Student: The target is an FCD domain-containing protein from Streptoalloteichus hindustanus.

Target sequence: MARCGTVFGRYLAAVQRFVAQLDQPEDAARLGGMTRAVLGGDGAAMITFLCTARKCLTTHNAPEGLWAWHEKALAIVIDRAVAGSALERLDSETHQRMLRSYRSAGGSPVDL

Starting binder: DRYRYLIKILRRPPSEAIRIFRKWVEELKRDGVSKDVLRALFKIFEKYVDLSPSQKKEIERIKREILQ

Tutor: The structures here are modeled, so every effect on binding is a prediction rather than a measurement.

Student: The first round makes R2Q, R11Q and I44V in the binder. What do the original residues touch?

Tutor: Arg2 has no lasting contact. Arg11, in the first helix, rests against target Trp67 and forms a salt bridge with Glu71, while Ile44, in the third helix, meets target Ala81. The variant is predicted to bind much more weakly. Its pose shifts, Gln11 makes only a hydrogen bond to Glu71, and Val44 just grazes target Ile47, Ile78 and Ala81. Losing a charge pair and loosening the nonpolar fit may both contribute.

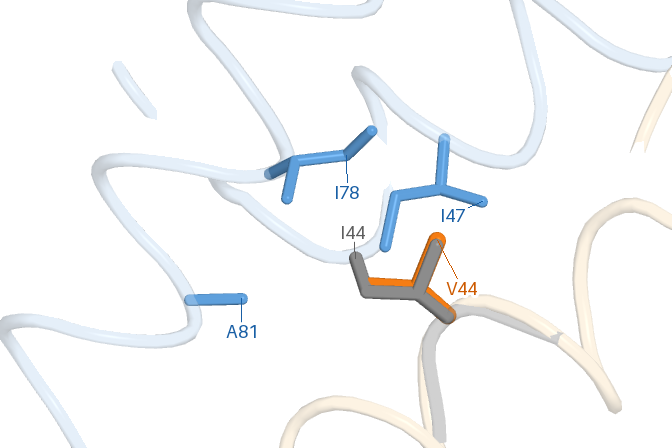
I44V near target Ile47, Ile78 and Ala81, with the old side chain gray, the new one orange and target residues blue. Here and below, any dashes link polar atoms that lie close in one sampled model; the text counts only contacts that most of the models share.

Student: Back on the starting design, what about I44Q, Y48R and D50E?

Tutor: Besides Ile44, this replaces Tyr48, which lies against target Cys51, Arg54 and Leu74 and hydrogen-bonds to His70 and, through backbone, Arg54. Binder Asp50 only brushes that arginine. The predicted loss is large, and the model cannot place the binder reliably. Polar side chains probably suit this largely nonpolar surface poorly, and Arg48 could repel target Arg54.

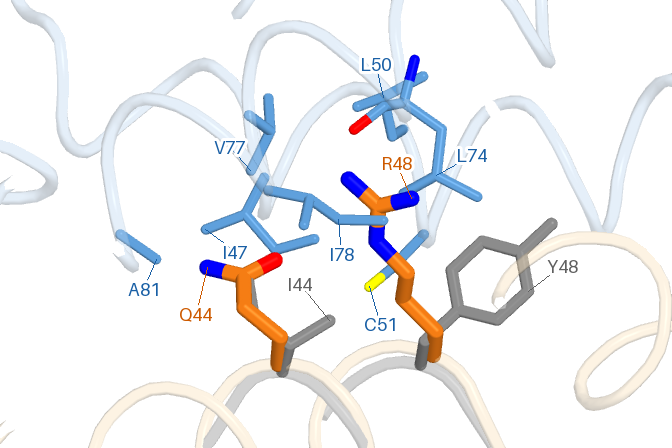
Y48R and I44Q overlaid near target Leu50, Cys51, Leu74, Ile78 and Ala81.

Student: And R2L, Y3F and L6V in the first helix?

Tutor: Arg2 is free of the target, Tyr3 covers target Ile78 and Val82, and Leu6 also touches Ile78. This variant scores far below the start, with no dependable pose. Valine has less reach than leucine and favors helices less, which might weaken the cover over Ile78.

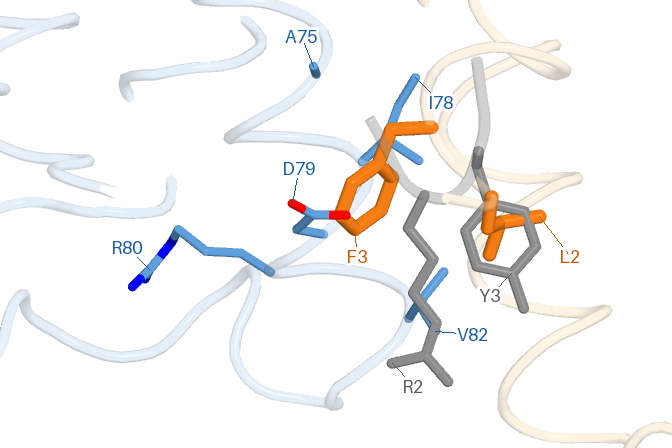
Y3F and R2L overlaid near target Ile78, Asp79 and Val82.

Student: Suppose Y3F comes with R2I and V37I instead?

Tutor: Val37, in the third helix, shares target Val82 with Tyr3, while Arg2 has no partner. By the model, this design is far less likely to bind, and its placement is uncertain. This round and the previous one both remove Tyr3's hydroxyl and make position 2 nonpolar, so either change could be responsible.

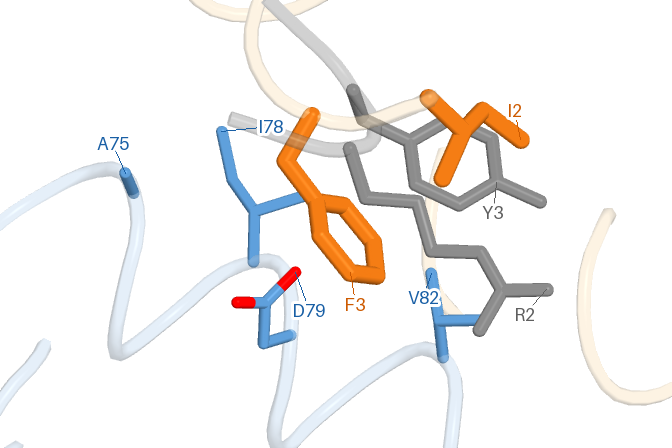
Y3F and R2I overlaid near target Ala75, Ile78, Asp79 and Val82.

Student: What happens with L6V, I44M and Y48Q?

Tutor: These alter the contacts of Leu6 with target Ile78, Ile44 with Ala81, and Tyr48 with Cys51, Arg54, His70 and Leu74. Predicted binding is much weaker, and no convincing complex emerges. Glutamine can hydrogen-bond but lacks tyrosine's broad ring, one plausible cause among the three substitutions.

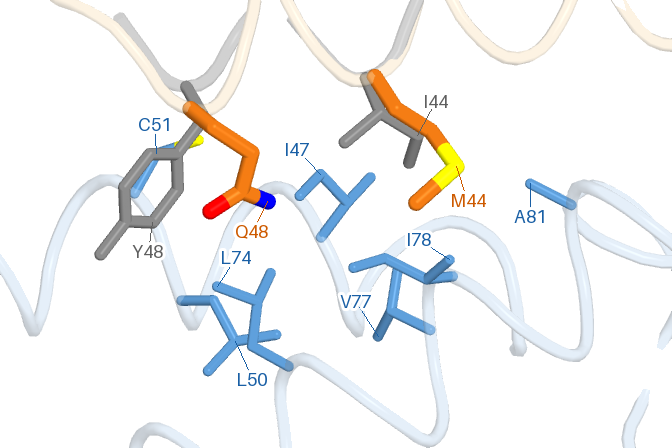
Y48Q and I44M overlaid near target Cys51, Leu74, Ile78 and Ala81.

Student: How about R2F, L6K and R11F?

Tutor: Arg2 has no steady partner, Leu6 sits on target Ile78, and Arg11 reaches Trp67 and Glu71. The result is a large predicted loss without a trustworthy pose. Lysine brings charge to a nonpolar contact and phenylalanine cannot form a salt bridge, so both are suspects.

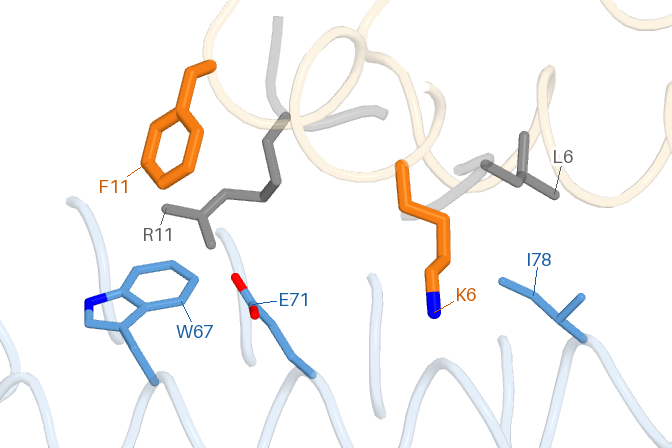
R11F and L6K overlaid near target Trp67, Glu71 and Ile78.

Student: What do E26R, K47E and K57E do?

Tutor: Of these binder residues, only Lys47 touches the target, at its Ile47. The variant is predicted to bind more tightly and becomes the best design so far. Glu47 keeps that contact, while Arg26 and Glu57 stay clear. Elsewhere, binder Arg4 gains contact with target Ala75 and a salt bridge to Asp79, and Ile44 reaches Val77, although Tyr3 leaves Ile78 and Arg11 leaves Trp67. The new salt bridge may help, but no single substitution can be credited.

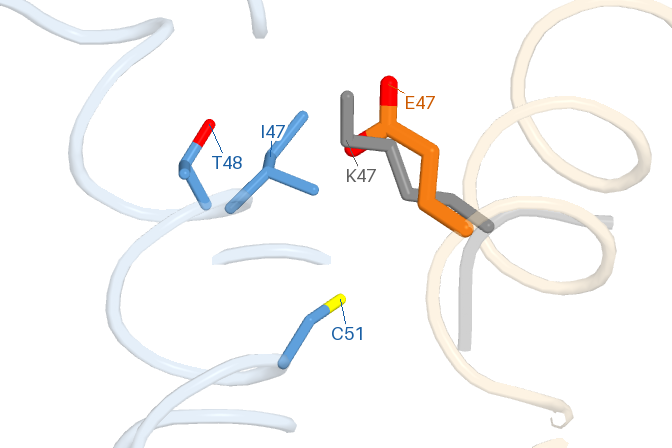
K47E near target Ile47, Thr48 and Cys51.

Student: Building on that, what about Y3M and L6Y?

Tutor: Tyr3 now touches target Val82, and Leu6 touches Ile78. The pair scores far below the best design so far. Met3 lies against target Ala75, Ile78 and Asp79, and Tyr6 still meets Ile78, but binder Arg4 loses Ala75 and its Asp79 salt bridge, and Ile7 loses Glu71. The new side chains may gain their contacts at their neighbors' expense.

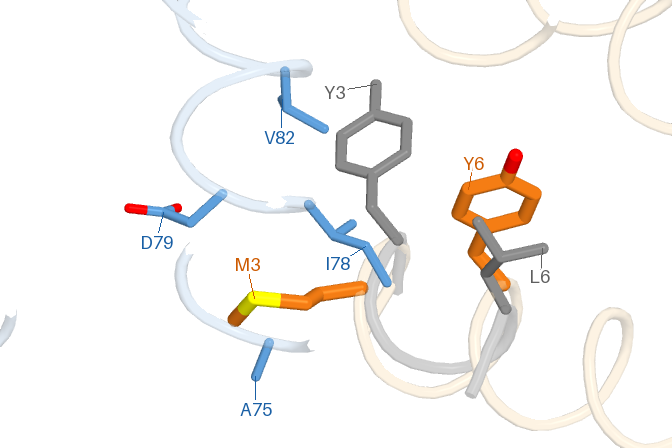
Y3M and L6Y near target Ala75, Ile78, Asp79 and Val82.

Student: And Y3L with Y48Q?

Tutor: Tyr3 covers target Val82 at one end of the site, and Tyr48 meets Cys51, Arg54, His70 and Leu74 at the other. The model finds binding much less likely and settles on no reliable arrangement. Removing both rings may loosen both ends.

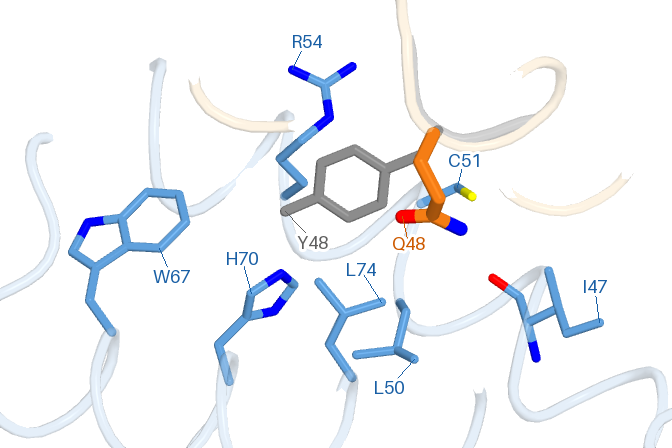
Y48Q overlaid near target Cys51, Arg54, His70 and Leu74.

Student: What comes of I7F, A40W and I44L?

Tutor: Ile7 nestles among target Glu71, Leu74, Ala75 and Ile78, Ala40 faces Ala81, and Ile44 touches Val77 and Ile78. This design is predicted to bind far more weakly, and its position is unresolved. Rings at 7 and 40 may be too bulky where the helices approach closely.

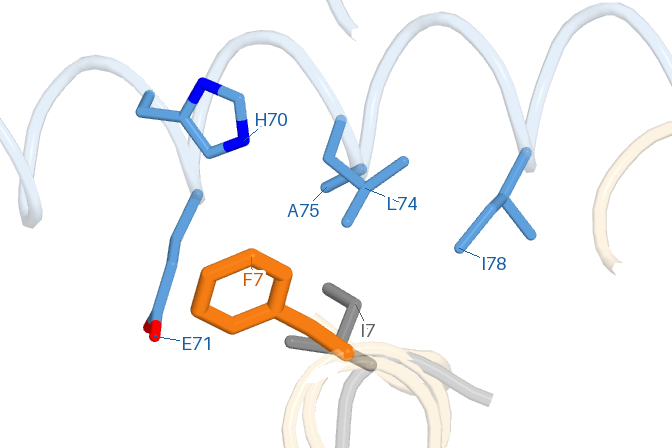
I7F overlaid near target Glu71, Leu74, Ala75 and Ile78.

Student: What about V37L, A40Y and I44W, all in the third helix?

Tutor: The originals line up along target Val82, Ala81, and Val77 with Ile78, respectively. Another large predicted loss follows, with no firm pose. All three replacements are bigger, so crowding is again a reasonable inference.

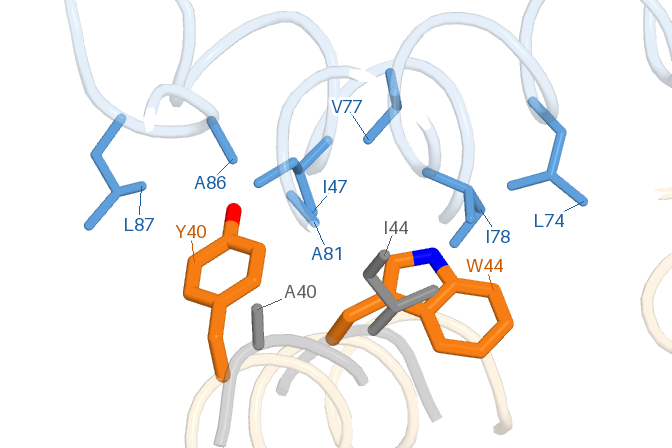
I44W and A40Y near target Val77, Ile78 and Ala81.

Student: How does R11N with Y48Q fare?

Tutor: Arg11 pairs with target Glu71, and Tyr48 holds its place by Cys51, Arg54, His70 and Leu74. The variant scores far below the best design so far and cannot be positioned with confidence. Short, neutral asparagine cannot reproduce the salt bridge, and losing the tyrosine ring probably adds to the cost.

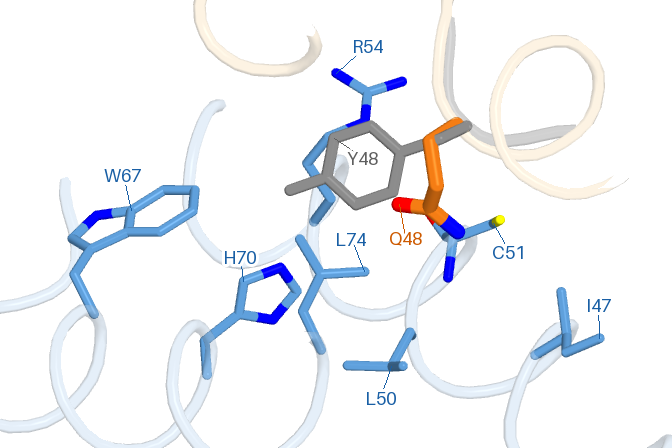
Y48Q overlaid near target Cys51, Arg54, Trp67, His70 and Leu74.

Student: And I7V with D36S?

Tutor: Ile7 contacts target Glu71, Leu74, Ala75 and Ile78, whereas Asp36 has no steady contact. Here there is a predicted gain, and both substitutions carry forward. Val7 keeps Glu71, Leu74 and Ala75 but gives up Ile78, Ser36 stays clear, and binder Ile44 loses Val77. A smaller residue may fit position 7 better, but the contacts do not explain the gain.

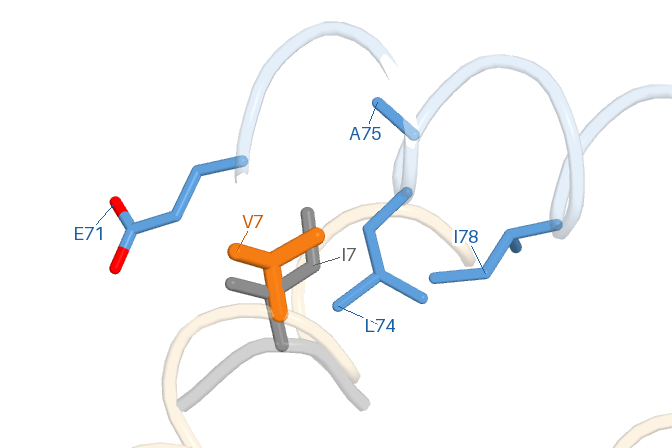
I7V near target Glu71, Leu74, Ala75 and Ile78.

Student: What follows from E47L and Y48A?

Tutor: Binder Glu47 touches target Ile47 and Cys51, next to Tyr48's contacts with Cys51, Arg54, His70 and Leu74. By the model, the variant is far less likely to bind, and it adopts a different pose. Leu47 retains target Ile47, but Ala48 only skims Leu74. Losing the ring and its hydrogen bonding probably removes an anchor.

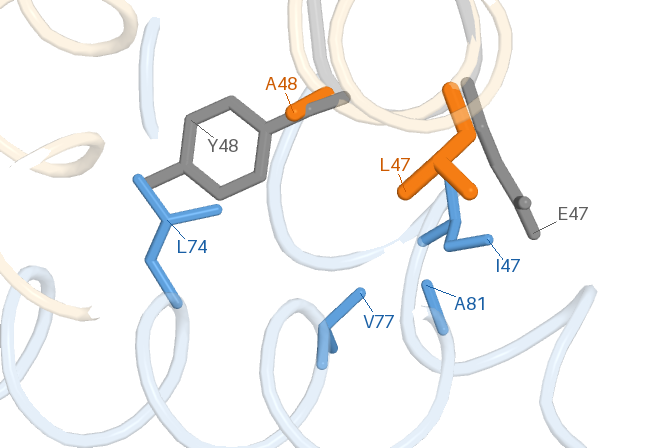
Y48A and E47L near target Ile47, Leu74, Val77 and Ala81.

Student: What about D1S and I20L?

Tutor: Binder Asp1 sits close to target Asp79, which is also negative, and Ile20 lies away from the interface in the second helix. Tighter binding is predicted, making this the best design so far. Ser1 hydrogen-bonds to Asp79, binder Arg4 now also leans against it, and Leu20 stays out of contact. Trading repulsion for a hydrogen bond is the likely reason, though I20L is not tested separately.

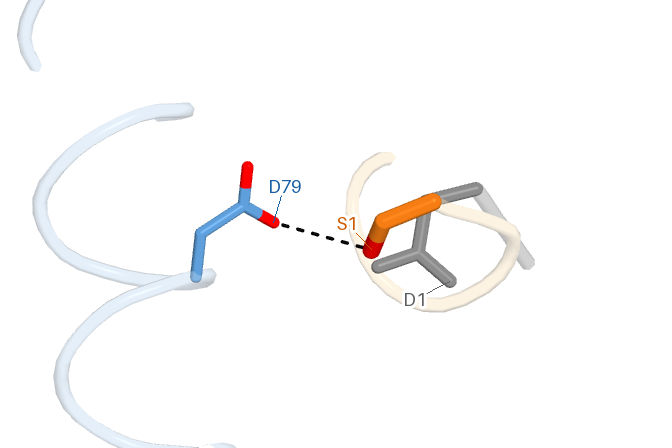
D1S beside target Asp79.

Student: From there, what do S1R, V7R and L10M do?

Tutor: Ser1 bonds to target Asp79, Val7 meets Glu71, Leu74 and Ala75, and Leu10 touches Leu74. The design scores far below its parent. The pose shifts: Arg1 merely grazes target Val82, Arg7 scarcely reaches Glu71, and Met10 has no steady contact. Binder Tyr3 moves from Val82 to Glu71, Leu74 and Ala75, and Arg4 no longer rests on Ala75 and Asp79. Arginine may be too long and polar for position 7, despite the acid nearby.

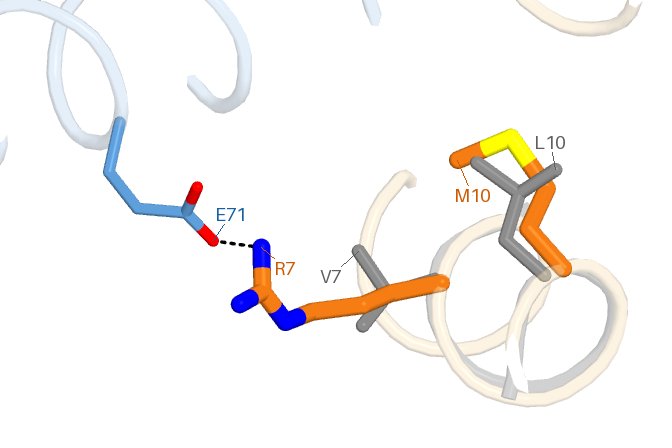
V7R and L10M near target Glu71.

Student: And S36G, E47Q and S54A?

Tutor: Binder Ser36 and Ser54 have no steady contacts, and Glu47 touches target Ile47. Predicted binding is about unchanged, so these are not kept. Gln47 makes the same contact, and Gly36 and Ala54 stay clear, suggesting that position 47 does not need a negative charge.

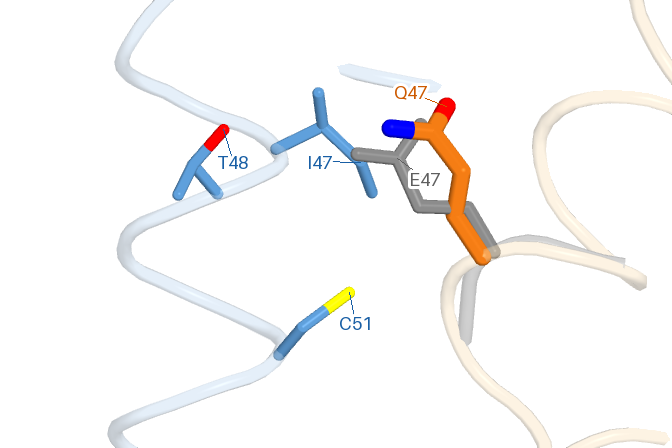
E47Q near target Ile47, Thr48 and Cys51.

Student: Which design is best overall?

Tutor: The one carrying D1S, I7V, I20L, E26R, D36S, K47E and K57E. It is predicted to bind much more tightly than the start, and its modeled interface is confident.

Final binder: SRYRYLVKILRRPPSEAIRLFRKWVRELKRDGVSKSVLRALFKIFEEYVDLSPSQKEEIERIKREILQ

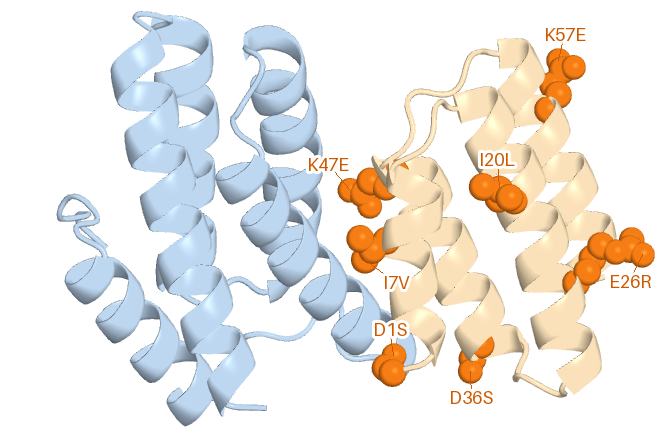
The final complex, with the target pale blue, the binder pale orange and side chains that differ from the start as orange spheres.

Student: So what does this target want from a binder?

Tutor: The predictions favor a close nonpolar fit between the binder's first and third helices and target Leu74, Ala75, Ile78, Ala81 and Val82. That comes from binder Tyr3, Leu6, Val7, Leu10, Val37, Ala40 and Ile44, with compact side chains at 7 and 40. Tyr48 appears to anchor one end, offering a ring to target Cys51, Arg54 and Leu74 and a hydrogen bond to His70.

Around the edge, they favor complementary partners: binder Arg11 for target Glu71, Arg4 and a neutral Ser1 for Asp79, and Asp50 for Arg54. Binder position 47 accepts glutamate or glutamine.

They argue against replacing either tyrosine or Arg11, putting bulky rings at 7, 40 or 44, adding charge at 6 or 7, and leaving an acid beside target Asp79. Since every round combines substitutions, these preferences for individual positions remain inferences.